Client: My target is the acetyltransferase YpeA from Eubacteriales, possibly just one domain of it. The site combines helices and loops, with hydrophobic patches among charged residues.

The target sequence is: MIREIVKEDFSGLMELYMQLGDNPMPEKTPQIMELWNRILQDKNYHIIIIEKEGKIVSSCVCAIIPNFTHTQRPYAFIENVVTDKEYRKKGLATACLNYAKEIAVKENCYKLMLLTGSKKESTLNFYEQAGYNKKDKTAFIQWI

My starting minibinder, 78 residues long, is: QIKLDDNMTESQMRRIIQIVKRRFQKENGLEDEEEQPDDADDTPEIILFYRLLREAWRAMERGDVAEFKRAIRQMLAL

Structure prediction before any mutation:
């Protein structure tokens, strides 16, 4: 079932995030749980998940960014695209991205964008087939 | 060094999970993957590792030290 997260999804989402590279395991400290609560209350921060067989198996984040240009239309940034390695090639990541696109359209966004650190042709092709143009803009990153 | 005691705390089990995951990711060139969409080609060993990772995590959450140890040992054998 595809949906946005609820309060009870913290542990299931962290299980899925363990599959990401170099992603430290969070502890349930008061500080981490306060961050979770802030995210749950943020109308512009959408965590989309697919649940199958009692576990969260695919997810992405759709962050809506308010904006004054482009006739005050916001834009959306996609992050944390992850699908459980046992559930791949079933269209789940595509479904998450389409759900995010529907949110962005409802919020009157003028664009969706993402960055990928992957050099794998399969990953690049996946995003291109989802409608993301890799040749339109140049991305710059600075790690701090 | 990873020690698998019969009376591990949740904090110790969390640290073991992170150590084992980091080692496997580094050995397999996976430490820089910030995303994993539908289409990566992974070996059966990589797929099995991530299944065991979730099993270890769930065993830890329910306090099942025996199952935790089983999952970690299988992960280390990969």
């Amino acid at each position: 079932m595809i949906r946005e997260i609820v309060k009870e999804d913290f542990s299931g989402l962290m299980e899925l995030y363990m599959q990401l590279g170099d992603n430290p395991m969070p502890e349930k400290t008061p500080q981490i749980m306060e961050l979770w609560n802030r995210i749950l209350q943020d109308k512009n921060y959408h965590i989309i998940i697919i649940e199958k067989e009692g576990k969260i198996v695919s997810s992405c984040v759709c962050a809506i960014i308010p904006n004054f240009t482009h006739t005050q239309r916001p834009y959306a940034f996609i992050e944390n695209v992850v699908t459980d390695k046992e559930y791949r090639k079933k269209g789940l990541a595509t479904a998450c991205l389409n759900y995010a696109k529907e949110i962005a359209v409802k919020e009157n966004c003028y664009k969706l964008m993402l960055l990928t650190g992957s050099k794998k042709e399969s990953t690049l092709n996946f995003y291109e087939q989802a409608g993301y143009n890799k040749k339109d803009k140049t991305a710059f990153i600075q790690w701090i | 060094q990873i020690k698998l005691d019969d009376n591990m705390t949740e904090s110790q089990m969390r640290r073991i999970i992170q150590i084992v995951k980091r080692r496997f990711q580094k050995e397999n060139g996976l430490e820089d993957e910030e995303e994993q969409p539908d289409d990566a080609d992974d070996t059966p060993e990589i797929i099995l590792f991530y299944r065991l990772l979730r099993e270890a995590w769930r065993a830890m959450e329910r306090g099942d030290v025996a199952e935790f140890k089983r999952a970690i040992r299988q992960m280390l054998a990969l």

Consultant: It meets the target with two helices and the acidic loop between them. All the structures and binding changes here come from computational modelling, not measurement.

Client: So if I introduce E34I+Y50N, does binding go down?

Consultant: Yes, predicted binding drops sharply. Binder Tyr50 originally rests against target Gln19 and Lys85, while binder Glu34 only grazes the target. The variant has no reliable placement, and either mutation could be responsible. The start remains the parent sequence.

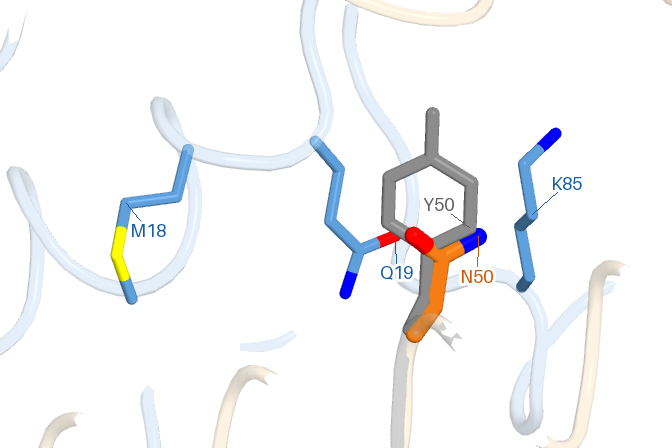
Y50N, overlaid on the earlier pose, with the old side chain gray, the new one orange, and target Met18, Gln19 and Lys85 blue. These views use one predicted model apiece and draw its polar contacts as dashes; a bond that most other predictions lack is treated as absent in the text.

Client: Is it true that E31R+E33V would leave binding unaffected?

Consultant: Yes, essentially, in the prediction. Binder Val33 loses glutamate's salt bridge to target Lys120 but keeps the backbone hydrogen bond to target Gly21. Binder Arg31 adds a backbone bond to target Asp22, possibly compensating. Neither mutation is kept.

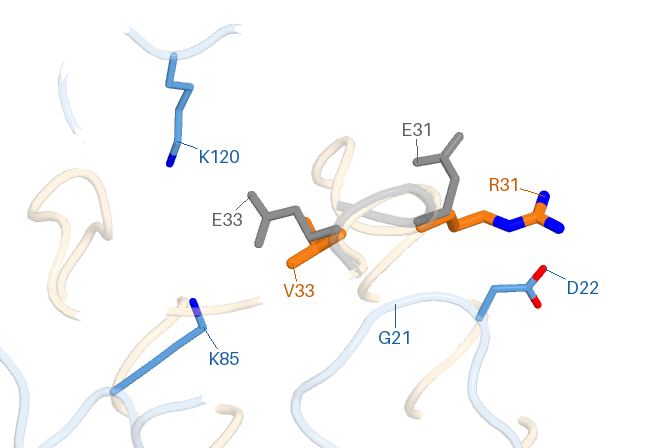
E31R+E33V beside target Gly21, Asp22 and Lys120.

Client: If R14K went into the binder, would the complex be more or less stable?

Consultant: About equally stable, as modelled. Binder Arg14 hydrogen-bonds to the backbone of target Pro26, whereas lysine pairs with target Glu27. That looks like an even trade of polar contacts, and arginine stays.

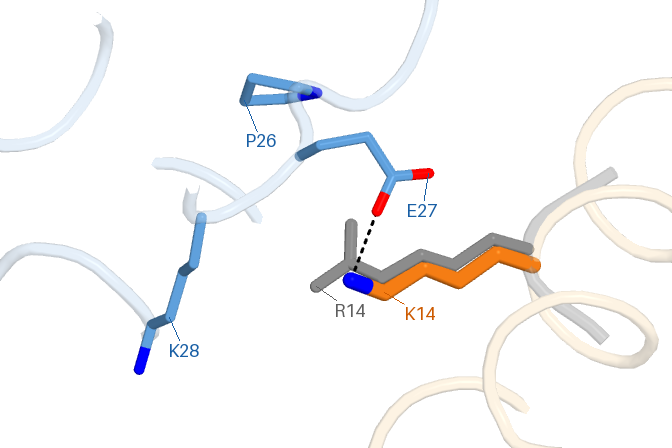
R14K near target Pro26 and Glu27.

Client: Is P37V likely to strengthen binding?

Consultant: Yes, predicted binding improves. Binder Pro37 lies against target Thr123 and Phe126. Valine also reaches target Val81 and Tyr127, and its backbone bonds to target Arg88. Fuller hydrophobic packing and a backbone freed from proline's ring may outweigh the polar contacts lost elsewhere. P37V enters the parent sequence.

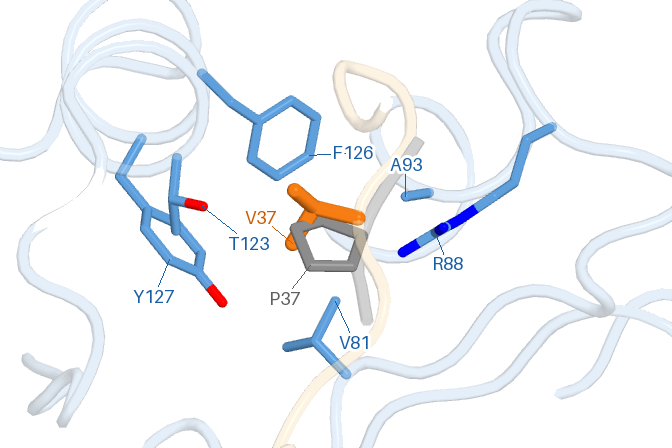
P37V among target Val81, Arg88, Thr123, Phe126 and Tyr127.

Client: If I add K21Q+Q36V, does binding go down?

Consultant: No, it is predicted to rise. Binder Gln21 keeps lysine's hydrogen bonds to the backbone of target Met18 and Asn23. Binder Val36 gives up target Gln19 but preserves the backbone pairing with target Val81 and Thr83, and adds packing against target Arg88. Valine favors extended backbones, which may help, though this step doesn't separate the mutations. Both carry forward.

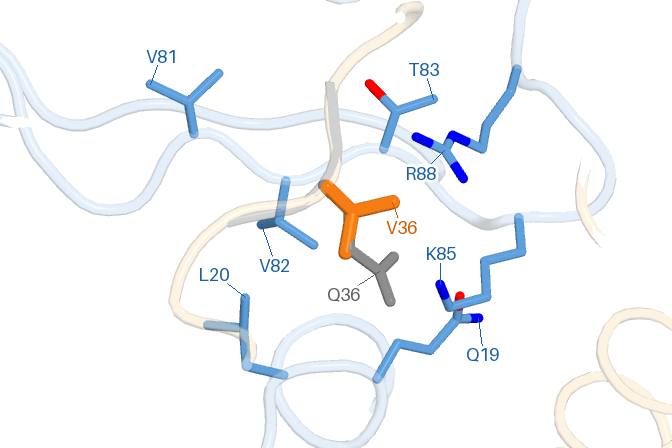
Q36V with target Gln19, Val81, Val82, Thr83 and Arg88.

Client: Would A40G+I47V leave binding unaffected?

Consultant: No, computed binding rises. In the binder's second helix, Val47 touches target Lys85 as well as Glu86, which isoleucine already reaches. Binder Gly40 loses alanine's backbone bond to target Arg88, but its flexibility might let the loop settle, since binder Glu35 and Val37 gain contact with target Thr123. Either could explain the gain, and both join the parent sequence.

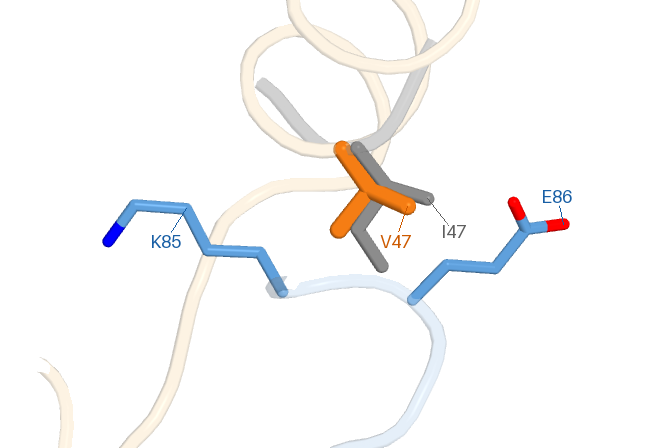
I47V beside target Lys85 and Glu86.

Client: With E31A+D38P, would the complex be more or less stable?

Consultant: Much less stable, by prediction, so both are dropped. Binder position 31 hardly contacts the target either way. Binder Asp38, however, hydrogen-bonds to the backbone of target Lys89, Leu92, Ala93 and Thr94, and proline loses all those bonds. The last three residues begin a helix, where exposed amides typically welcome a carboxylate, so I suspect D38P.

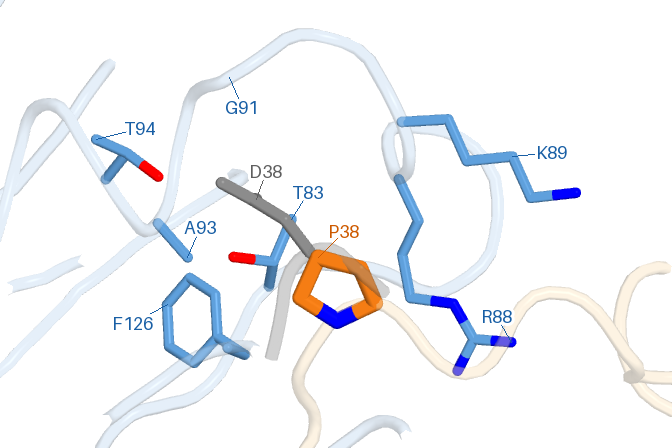
D38P near target Lys89, Gly91, Ala93 and Thr94.

Client: Is L53R+R54F likely to strengthen binding?

Consultant: No, it is expected to weaken it greatly, with no dependable bound arrangement. In the parent sequence, which stays, Leu53 contacts target Met18 and Arg54 forms salt bridges with target Glu15 and Asp84. The pair plausibly mismatches both spots, putting charge against methionine and an uncharged ring against acids.

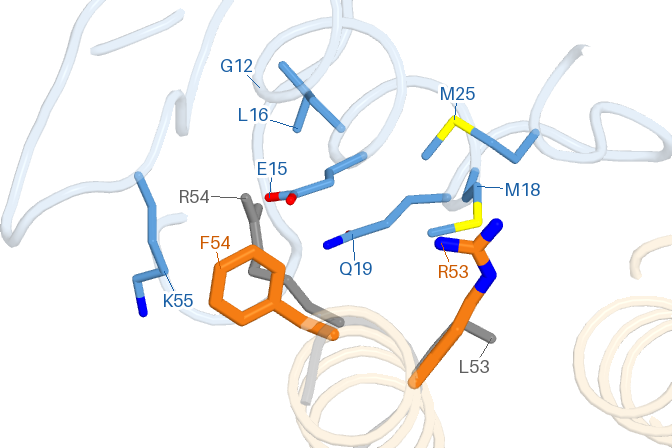
L53R+R54F, overlaid on the earlier pose, with target Glu15, Met18 and Lys55.

Client: So if I introduce D38Y+G40W, does binding drop?

Consultant: Yes, steeply, in the model. Binder Tyr38 leans on target Lys89 and Phe126 but makes none of aspartate's hydrogen bonds, and binder Trp40 merely brushes target Arg88. Bulk seems a poor substitute for that polar network, and neither is retained.

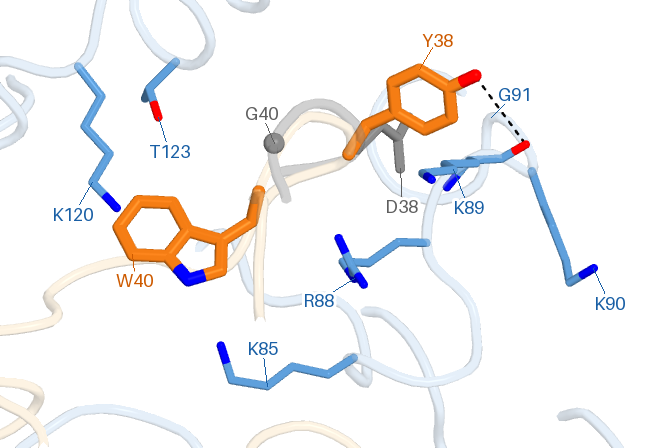
D38Y+G40W near target Arg88, Lys89 and Gly91.

Client: Is it true that Q25L+D38T would make no difference?

Consultant: No, predicted binding falls a long way. Binder Leu25 cannot make glutamine's side-chain bonds to the backbone of target Met18, Leu20 and Asp22. Binder Thr38 loses aspartate's network and instead touches target Ser122 and Thr123. Either loss could matter, and the parent sequence stands.

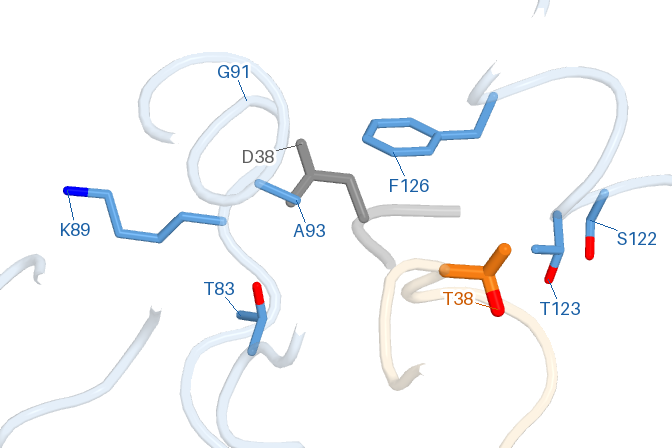
D38T with target Gly91, Ala93, Ser122 and Thr123.

Client: Would E35D make the complex more or less stable?

Consultant: The computed stability is about the same. Binder Asp35 keeps glutamate's hydrogen bonds to target Thr116 and Tyr127, while trading contact with target Thr123 for Val81. The shorter acid apparently reaches far enough, but isn't adopted.

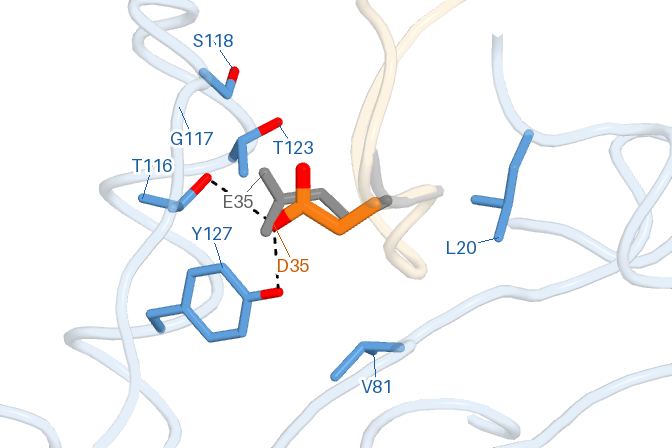
E35D among target Val81, Thr116, Thr123 and Tyr127.

Client: Is V36W+Y50V likely to improve binding?

Consultant: No, it is predicted to be far weaker, with no trustworthy placement. Tryptophan may crowd the stretch where binder Val36 pairs with the target backbone, while shrinking binder Tyr50 may cost its packing against target Gln19 and Lys85. Both are discarded.

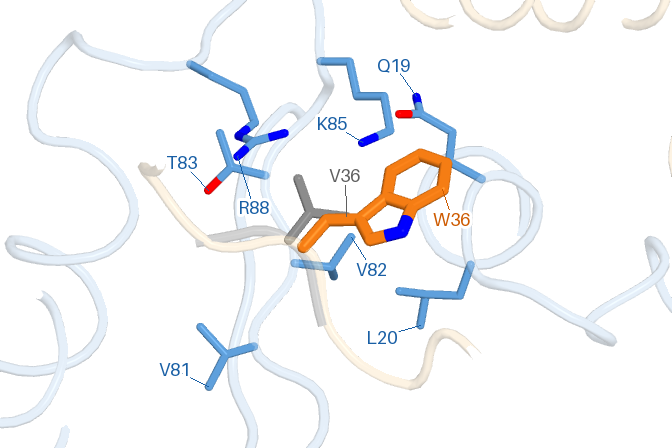
V36W beside target Val81, Val82, Thr83 and Lys85.

Client: If I introduce E34V alone, does binding go down?

Consultant: Yes, modelled binding drops heavily, so glutamate stays. Binder Glu34 only skims target Leu20, Val81 and Trp143, and valine skims just Leu20. Neighboring binder Glu33 loses its salt bridge to target Lys120, but the contacts don't really explain so large a fall.

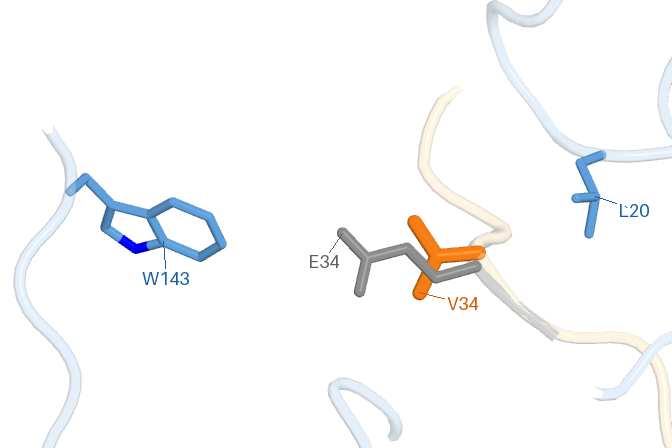
E34V near target Leu20 and Trp143.

Client: Would D38L leave binding unchanged?

Consultant: No, predicted binding falls drastically, and the binder cannot be placed reliably. Leucine resembles aspartate in shape, but its side chain cannot accept hydrogen bonds from the target helix. This single mutation supports the inference that binder Asp38 matters for its carboxylate, and aspartate stays.

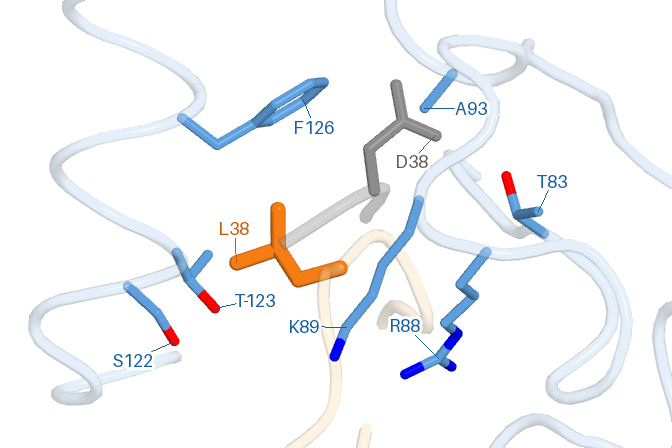
D38L with target Lys89, Ala93 and Phe126.

Client: If R54D went in, would the complex be more or less stable?

Consultant: Far less stable, as computed, with no convincing bound structure. Binder Arg54 bridges target Glu15 and Asp84 and bonds to the backbone of target Ile56. A short acid would probably lose those links and repel both carboxylates. Arginine is retained.

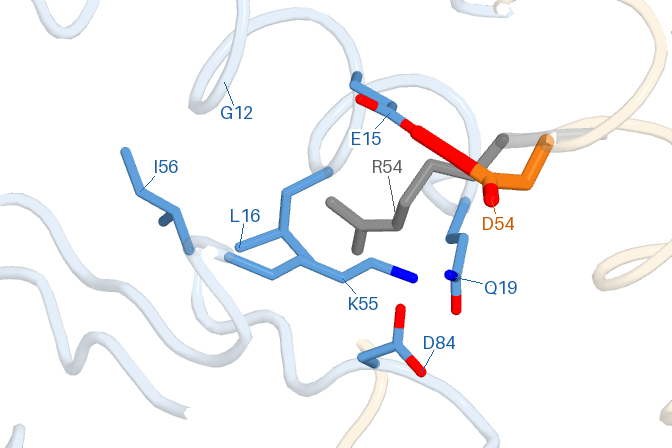
R54D near target Glu15, Ile56 and Asp84.

Client: Is W57L+E61R likely to strengthen binding?

Consultant: No, the prediction is much weaker binding and no settled placement, so neither is kept. Binder Arg61 could in principle relieve the repulsion between Glu61 and target Glu15. But binder Trp57 spreads across target Glu15, Met18 and Met25, and leucine may cover too little. This step can't apportion the loss.

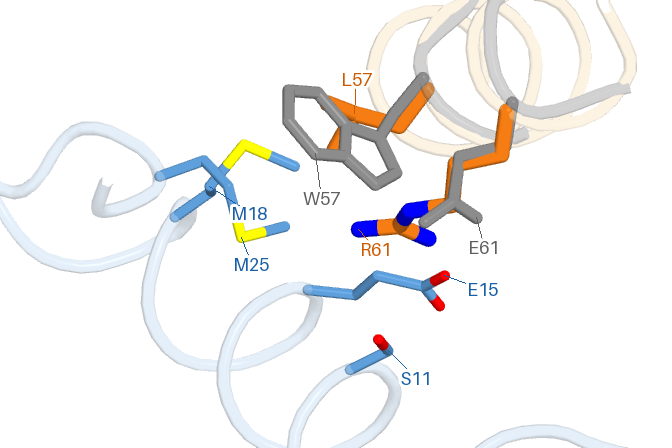
W57L+E61R, overlaid on the earlier pose, with target Ser11, Glu15, Met18 and Met25.

Client: Which design comes out best?

Consultant: The one carrying K21Q+Q36V+P37V+A40G+I47V, with a confidently modelled interface and far better predicted binding than the start.

Its sequence is: QIKLDDNMTESQMRRIIQIVQRRFQKENGLEDEEEVVDDGDDTPEIVLFYRLLREAWRAMERGDVAEFKRAIRQMLAL

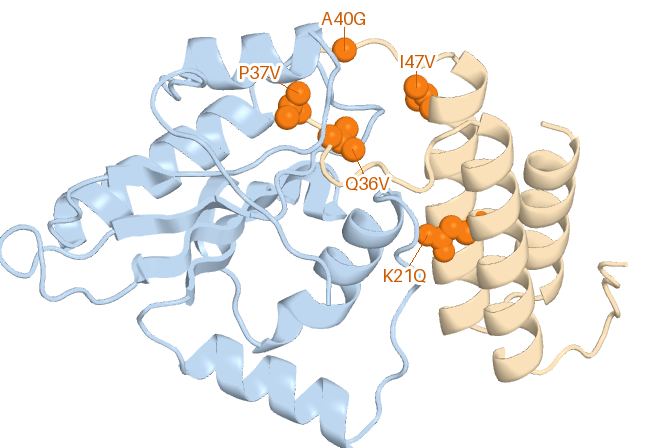
The final complex, with the target pale blue, the binder pale orange and the mutated side chains as orange spheres.

Client: What does this target want from a binder?

Consultant: In the binder's loop, the predictions favor Asp38 at the start of the target helix, compact valines at 36 and 37, and either acid at 35. They also prefer Glu34 to valine, for unclear reasons. On the binder's helices, they favor positive Arg54 facing target Glu15 and Asp84.

With less certainty, because the evidence comes from paired mutations, they favor hydrogen-bonding glutamines at binder positions 21 and 25, small Gly40 and Val47, hydrophobic Leu53, and aromatic Tyr50 and Trp57. The same caution applies to Val36. Binder positions 14, 31 and 33 appear more tolerant. Avoid replacing Asp38, reversing the charge at 54 or putting bulk at 36, and don't assume a lightly contacting residue is free to change.